Client: Which surface of the target does this binder cover?

Consultant: A patch made mostly of loops on bacterial dTDP-4-dehydrorhamnose 3,5-epimerase. All structures and binding effects discussed here are computed, not measured.

Client: The target sequence is: MRFTETEIAGVVVADIEPHTDERGAFARLQCPEEFAAAGHPFGPVQTSLSRNPQVGTLRGMHYQKPPHAETKLVRCVRGRIFDVALDLRPASRTHRRWTAVELSADNARALYIPEGVAHGFLTLEPNSDVLYQIAPAYTAGHEAGVRWDDPAFAIAWPMAPALISPRDATYPDYANGAG

The starting design, a 76-residue minibinder, is: RLSPALRRLARALLTALRSGEFRSPEEVRRRFREFIDEFRELAEARGEEDLDPEERAAIRRIRQAMYREEARLRRR

In silico complex, binder last:
């Protein structure tokens, strides 16, 4: 796998290196040794699938609070999404800044999201499936979020969401230290 | 209540969005990103980390105008 740093510290793009022949291609999607060698130790313990039938479905912006903060590797395995990482780490040089990457079945690209960074996506095609690999295991009751359209971050989504949960639509305005 | 520099910046983009000078939704989004980067730099120059309510309202107003213009361009 090939790793490219983003402008957000610790948020990394992971690209596949496929081996091809006349039948198609084979590529490793995750390897703890390769992540460790790149300086981003990652040993996921849960893999989950998000299925999104409708274009313009927005999920986010989500993170887990300490001590249950999580690291994620996010890939689109069907369709196409606008994938966003938002830095909520108070001591970070990039606090309140975000980066976005297009993830698709065609590019098989993944976004590595470290602890303290919130994640969300907007589907750009119908029937977009998002694969998550996480560490440590998800712990109910410790999820938190900030609103997709909060002016404090001003995320440049390619469209307003056509579908968003009431919870994701109604996070309060972000304030200093509020999380 | 916005600083004069922030007011000028917001007014310029709002005028451009209302004038119909953009040719594609992608151009509108690119201009919005440039606006946000510049707006943040100017707001941060006052020494405060958080945006005040008027700065937040200005950004919301511009985002609404942006989505309105994107929708118009898609119908063309």
């Amino acid at each position: 796998m090939r790793f490219t740093e983003t402008e957000i510290a610790g948020v990394v793009v992971a690209d596949i290196e496929p081996h091809t022949d006349e039948r198609g291609a084979f590529a490793r999607l995750q390897c703890p040794e390769e992540f460790a060698a790149a300086g981003h130790p990652f040993g996921p313990v849960q893999t989950s699938l998000s299925r999104n039938p409708q274009v313009g479905t927005l999920r986010g912006m989500h993170y887990q609070k300490p001590p249950h903060a999580e690291t994620k590797l996010v890939r689109c395995v069907r369709g196409r999404i606008f994938d966003v990482a938002l830095d909520l780490r108070p001591a970070s040089r990039t606090h309140r800044r975000w980066t976005a990457v297009e993830l698709s079945a065609d590019n098989a690209r993944a976004l590595y999201i470290p602890e303290g960074v919130a994640h969300g996506f907007l589907t750009l095609e119908p029937n977009s499936d998002v694969l998550y690999q996480i560490a440590p295991a998800y712990t109910a009751g410790h999820e938190a979020g900030v609103r997709w359209d909060d002016p404090a971050f001003a995320i440049a989504w390619p469209m307003a969401p056509a579908l968003i949960s009431p919870r994701d639509a109604t996070y309060p305005d972000y304030a200093n230290g509020a999380g | 209540r916005l600083s004069p520099a922030l007011r000028r910046l917001a007014r310029a983009l709002l005028t451009a969005l209302r004038s119909g000078e953009f040719r594609s939704p992608e151009e509108v989004r690119r201009r919005f990103r440039e606006f946000i980067d510049e707006f943040r730099e100017l707001a941060e120059a006052r020494g405060e980390e958080d945006l005040d309510p008027e700065e937040r309202a200005a950004i919301r107003r511009i985002r609404q105008a942006m989505y309105r213009e994107e929708a118009r361009l898609r119908r063309r």

How do they meet?

Consultant: The binder's second and third helices lie along the target from Asp149 to Ala160, a stretch rich in proline and alanine. The loop between those helices reaches target Arg96 and Asn176.

Client: What does the binder mutation Ile36Tyr do?

Consultant: It underperforms the starting design in silico. Ile36, on helix 2, rests against target Ala154, whereas the mutant cannot be placed reliably. Perhaps the ring is too bulky there. The start remains the running best.

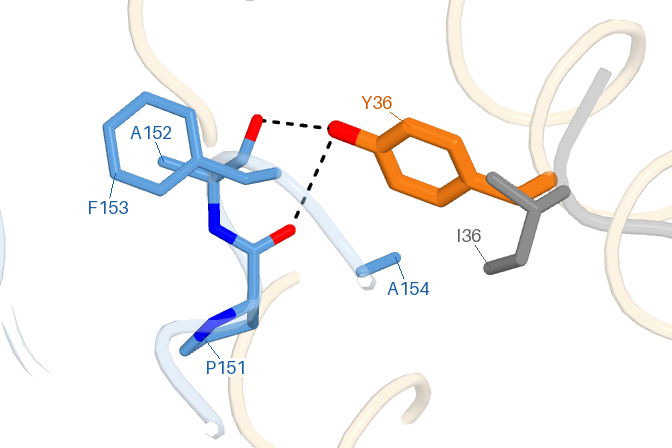
Ile36Tyr near target Phe153 and Ala154, with the old side chain gray, the new one orange and target residues blue. Only one of the repeated predictions is pictured each time, with dashes for its possible hydrogen bonds; the description keeps to bonds found in a majority of the models.

Client: And Tyr67Phe?

Consultant: Predicted affinity rises sharply, making this the running best. On helix 3, the tyrosine touches target Met159 and Ala160; phenylalanine keeps both and adds Trp148 and Trp157. Shedding the hydroxyl probably suits this nonpolar cluster. Elsewhere, binder Leu51 meets target Pro151, while binder Arg60 loses its contacts.

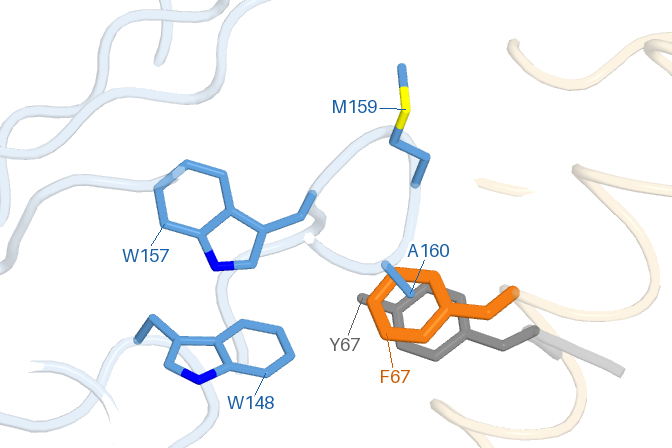
Tyr67Phe with target Trp148, Trp157, Met159 and Ala160.

Client: How does Leu51Val fare?

Consultant: It is predicted to bind far worse than the running best. This loop residue trades target Pro151 for Ala152, and binder Arg74 loses a hydrogen bond to the backbone of target Pro158. The shorter side chain may shift the binder's seating. Leucine stays.

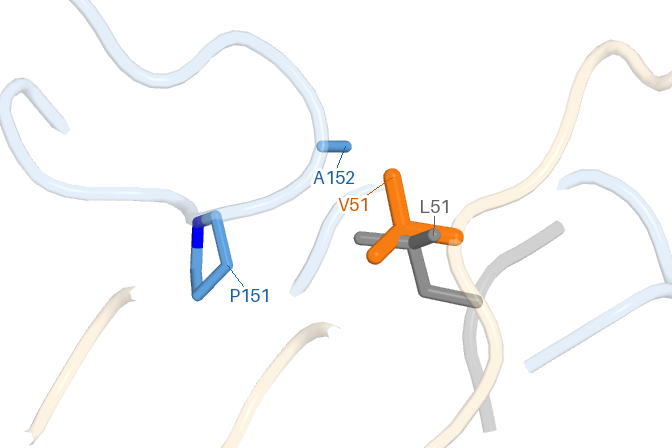
Leu51Val beside target Pro151 and Ala152.

Client: What about Arg29Ala/Arg33Asn/Phe67Leu?

Consultant: The predicted effect is strongly negative, so all three are dropped. In the running best, Arg29 touches target Pro158, Arg33 engages target Glu7 and Trp98, and Phe67 sits against the tryptophans. The mutant has no dependable placement. Losing the ring could matter, but the mutations cannot be judged separately.

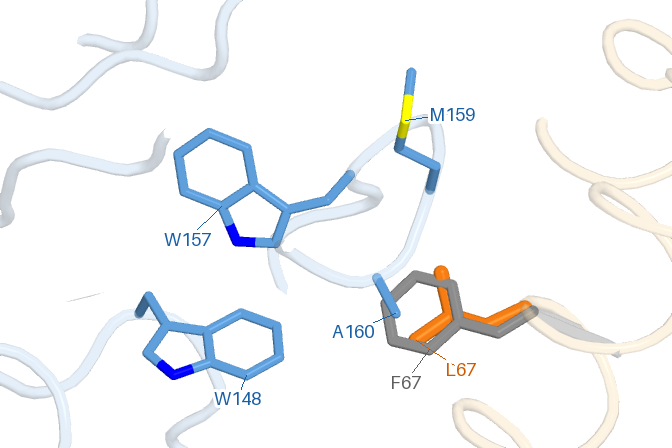
Phe67Leu laid onto the earlier design's pose, with target Trp148, Trp157, Met159 and Ala160.

Client: And Arg56Tyr?

Consultant: It is predicted to destabilize the complex greatly and is discarded. Arg56, on helix 3, lies against target Pro151 and forms a salt bridge with target Asp173. Tyrosine touches both and hydrogen-bonds to target Asp150, but that apparently cannot replace the charge pairing.

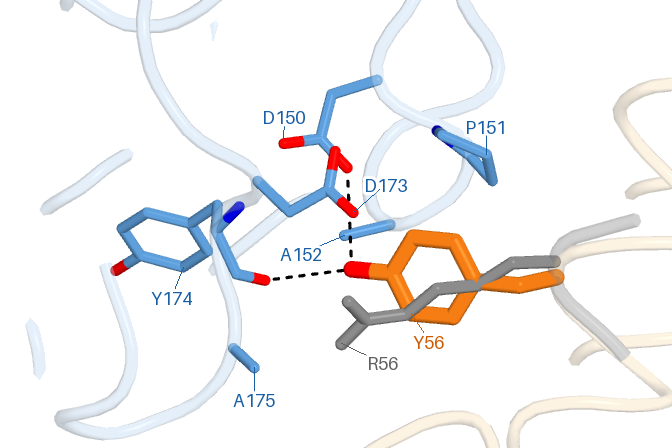
Arg56Tyr with target Asp150, Pro151 and Asp173.

Client: What happens with Arg40Leu?

Consultant: Predicted affinity falls steeply, so arginine stays. From helix 2, Arg40 hydrogen-bonds to the backbone of target Ala152 and Phe153, despite the nearby positive charge of target Arg97. Leucine's side chain cannot donate such bonds, which may be why no trustworthy bound arrangement emerges.

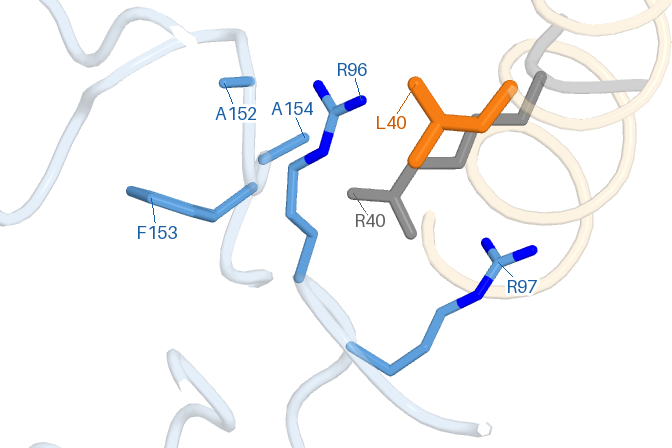
Arg40Leu near target Arg97, Ala152 and Phe153.

Client: How about Arg33Ile?

Consultant: This mutant is predicted to bind better and becomes the running best. Arg33, on helix 2, has a salt bridge to target Glu7 and a hydrogen bond to the backbone of target Trp98. Isoleucine gives those up, still leans on Trp98 and adds target Ala156. Nonpolar packing seems worth more here than the polar links.

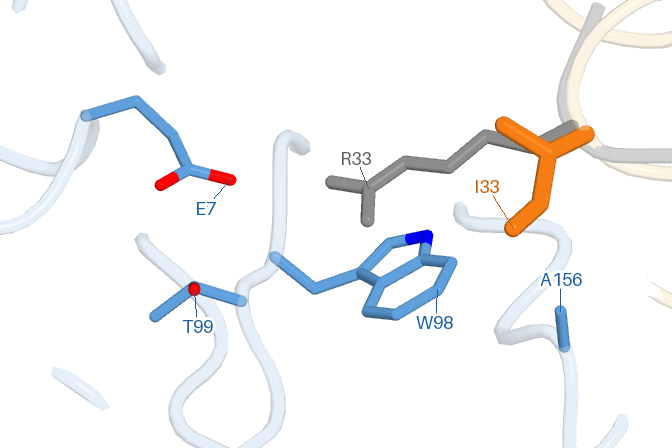
Arg33Ile with target Glu7, Trp98 and Ala156.

Client: And Glu70Gln?

Consultant: The predicted effect is positive, and the mutation is carried forward. Glutamate, on helix 3, only grazes target Trp157, Pro158 and Met159, while glutamine hydrogen-bonds to the Pro158 backbone. The likely reason is that an amide can donate to a carbonyl oxygen, which a carboxylate cannot.

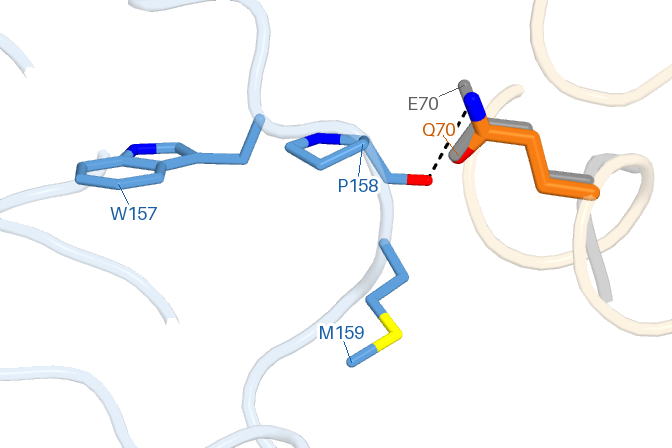
Glu70Gln beside target Trp157, Pro158 and Met159.

Client: What does Arg40Leu do on this background?

Consultant: It underperforms the running best in silico and is set aside. Leucine makes no lasting target contact, so the backbone bonds to target Ala152 and Phe153 vanish. Binder Arg60 gains a salt bridge with target Asp173, near the like-charged target Arg97's counterpart on that side, Arg147, but this seems not to compensate.

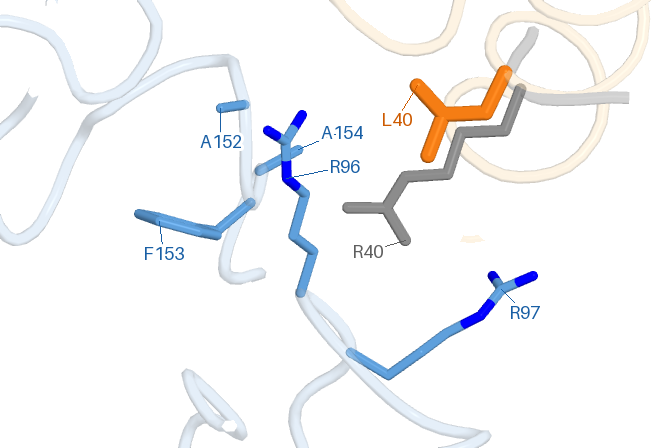
Arg40Leu with target Arg97, Ala152 and Phe153.

Client: How does Ile36Met/Arg56Glu/Ile59Val compare?

Consultant: Predicted affinity falls, leaving the running best unchanged. Position 36 still touches target Ala154, and positions 56 and 59 still touch target Pro151. However, Glu56 puts a negative charge beside target Asp173, where arginine forms a salt bridge. Repulsion is plausible, though the other mutations may contribute.

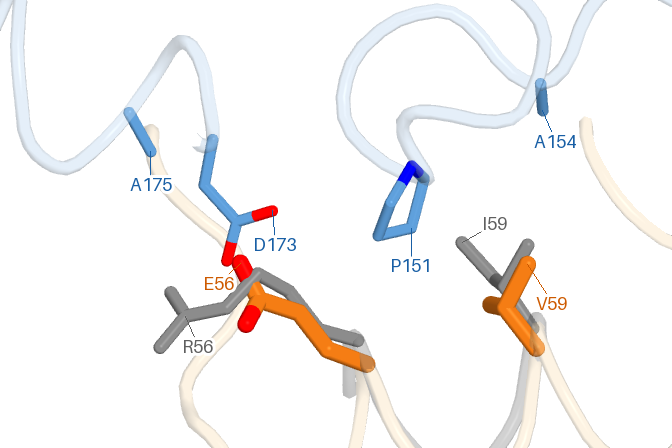
Arg56Glu/Ile59Val near target Pro151 and Asp173.

Client: And Arg40Glu?

Consultant: It is predicted to bind much worse and is not kept. An acid might seem a natural partner for target Arg97, but glutamate only brushes that residue and target Ala152, and the backbone hydrogen bonds disappear. Together with the leucine mutants, this suggests that donating those bonds matters more than relieving charge repulsion.

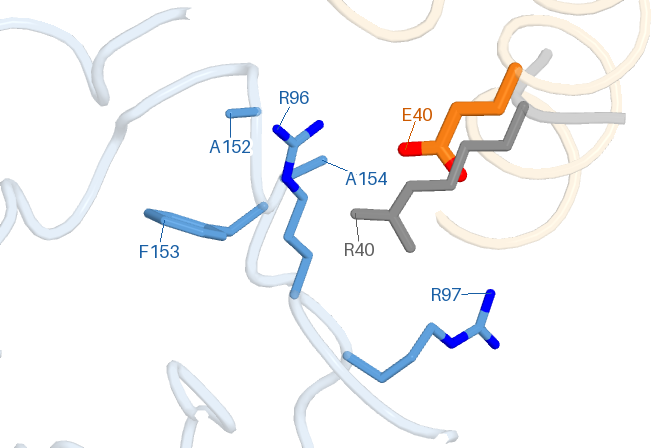
Arg40Glu beside target Arg97, Ala152 and Phe153.

Client: What about Pro25Ile/Asp50Glu/Arg63Met?

Consultant: The combination is predicted to stabilize the complex and becomes the running best. Ile25, on helix 2, reaches target Pro158, whereas proline has no steady partner. In the loop, Glu50 keeps aspartate's contacts with target Arg96 and Asn176 and adds a hydrogen bond to the latter. On helix 3, Met63 stays against target Asp149 and exchanges a backbone bond to target Ile155 for packing on Ala154.

Elsewhere, binder Gln70 bonds to the backbone of target Trp157, binder Arg60 replaces Arg56 as the partner of target Asp173, and binder Arg29 and Leu51 lose some packing. Added nonpolar contact may help, but no single mutation can take the credit.

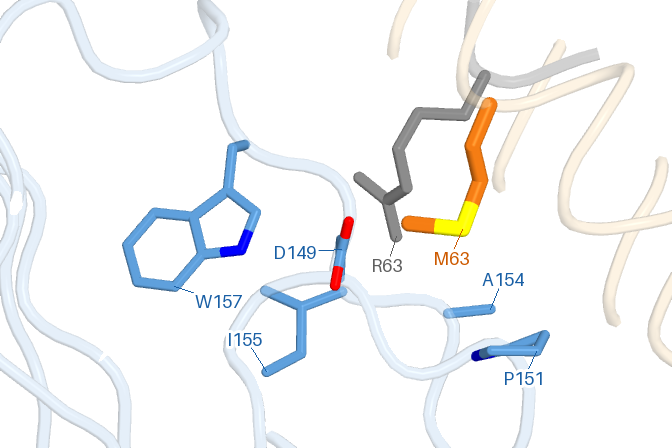
Arg63Met with target Asp149, Ala154 and Ile155.

Client: How does Arg1Gly/Ile36Val/Arg46Glu fare?

Consultant: Predicted affinity is about the same, so the running best stands. Binder positions 1 and 46 have no persistent target contact before or after, and valine preserves the packing on target Ala154. Binder Arg56 and Arg60 pick up contacts without evident benefit.

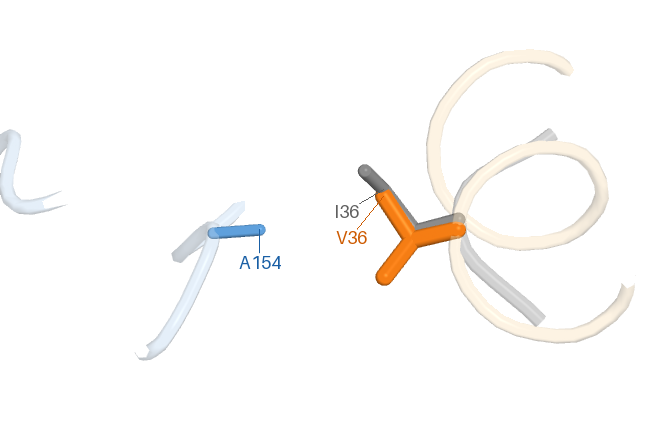
Ile36Val beside target Ala154.

Client: And Ser24Thr?

Consultant: The predicted effect is roughly neutral, and serine stays. Neither side chain engages the target steadily from this loop position, which probably explains it, although binder Arg60 gains a contact with target Pro151.

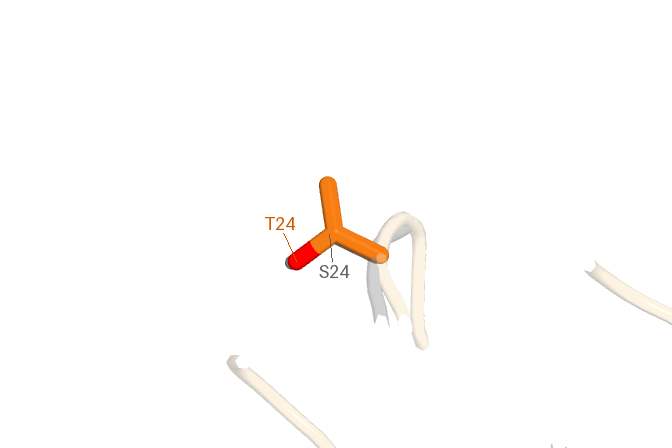
Ser24Thr, with no target residue close enough to be drawn.

Client: What happens with Glu49Asp/Glu50Gln/Arg74Ser?

Consultant: It performs about level with the running best in silico and is not adopted. Gln50 still touches target Asn176 but loses the hydrogen bond to it and the salt bridge to target Arg96. Position 49 goes from skimming Arg96 to bonding it through the binder's backbone. On helix 3, Ser74 gives up arginine's contacts with target Pro158 and Met159. The contacts do not readily explain why these losses cost so little.

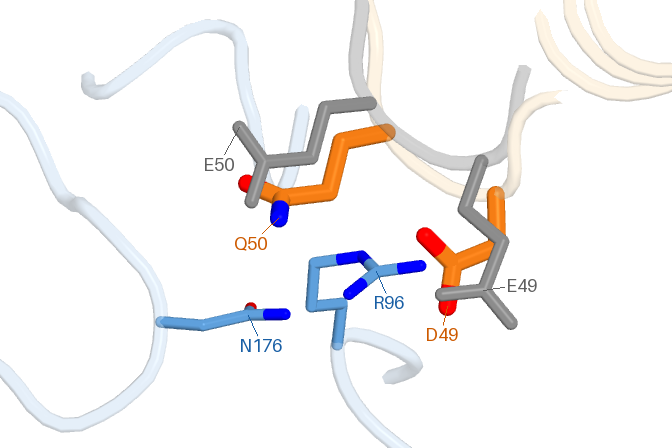
Glu49Asp/Glu50Gln with target Arg96 and Asn176.

Client: And Met63Arg/Phe67Tyr/Gln70Ala?

Consultant: This mutant underperforms by a wide margin in silico and is discarded. Arg63 regains its backbone bond to target Ile155 but leaves Ala154. Tyr67 loses touch with target Trp157, and Ala70 forfeits the bond to that residue's backbone while scarcely reaching target Pro158. This fits the earlier single mutants at 67 and 70, though each mutation's share is unknown.

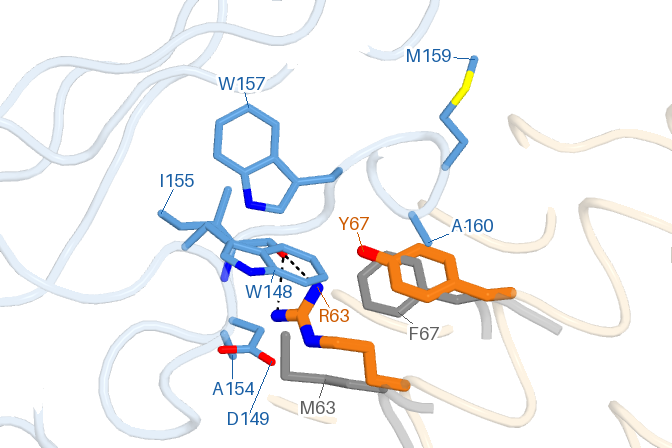
Met63Arg/Phe67Tyr with target Trp148, Asp149, Ala154, Ile155 and Trp157.

Client: Which design is best overall?

Consultant: The one carrying Pro25Ile/Arg33Ile/Asp50Glu/Arg63Met/Tyr67Phe/Glu70Gln. It is predicted to bind far better than the start, with a confidently modelled interface. Its sequence is: RLSPALRRLARALLTALRSGEFRSIEEVRRRFIEFIDEFRELAEARGEEELDPEERAAIRRIMQAMFREQARLRRR

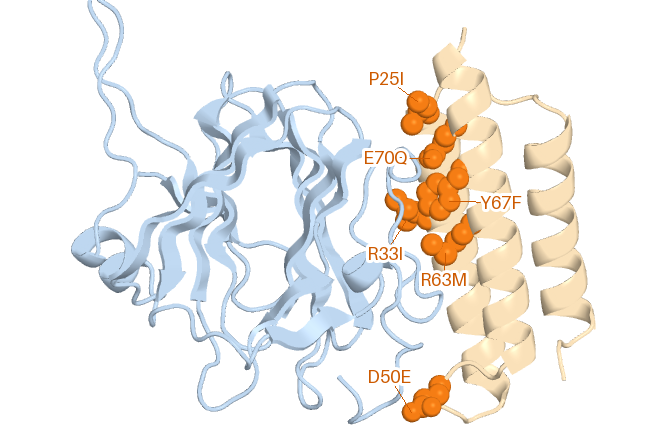
The final complex, with the target pale blue, the binder pale orange and side chains that differ from the start as orange spheres.

Client: So what does this target want from a binder?

Consultant: The predictions favor nonpolar packing combined with hydrogen bonds to the target's loop backbone. The clearest packing preferences are phenylalanine at binder position 67, against target Trp148 and Trp157, and isoleucine at 33, against target Trp98 and Ala156. An aliphatic side chain suits binder position 36, and leucine is favored over valine at 51. For backbone bonds, the predictions favor donors: arginine at 40 and glutamine at 70. They also favor arginine at 56, near target Pro151 and Asp173. Binder Ile25, Glu50 and Met63 are supported only as a group.

They disfavor tyrosine at binder positions 36, 56 and 67, leucine or glutamate at 40, and probably an acid at 56.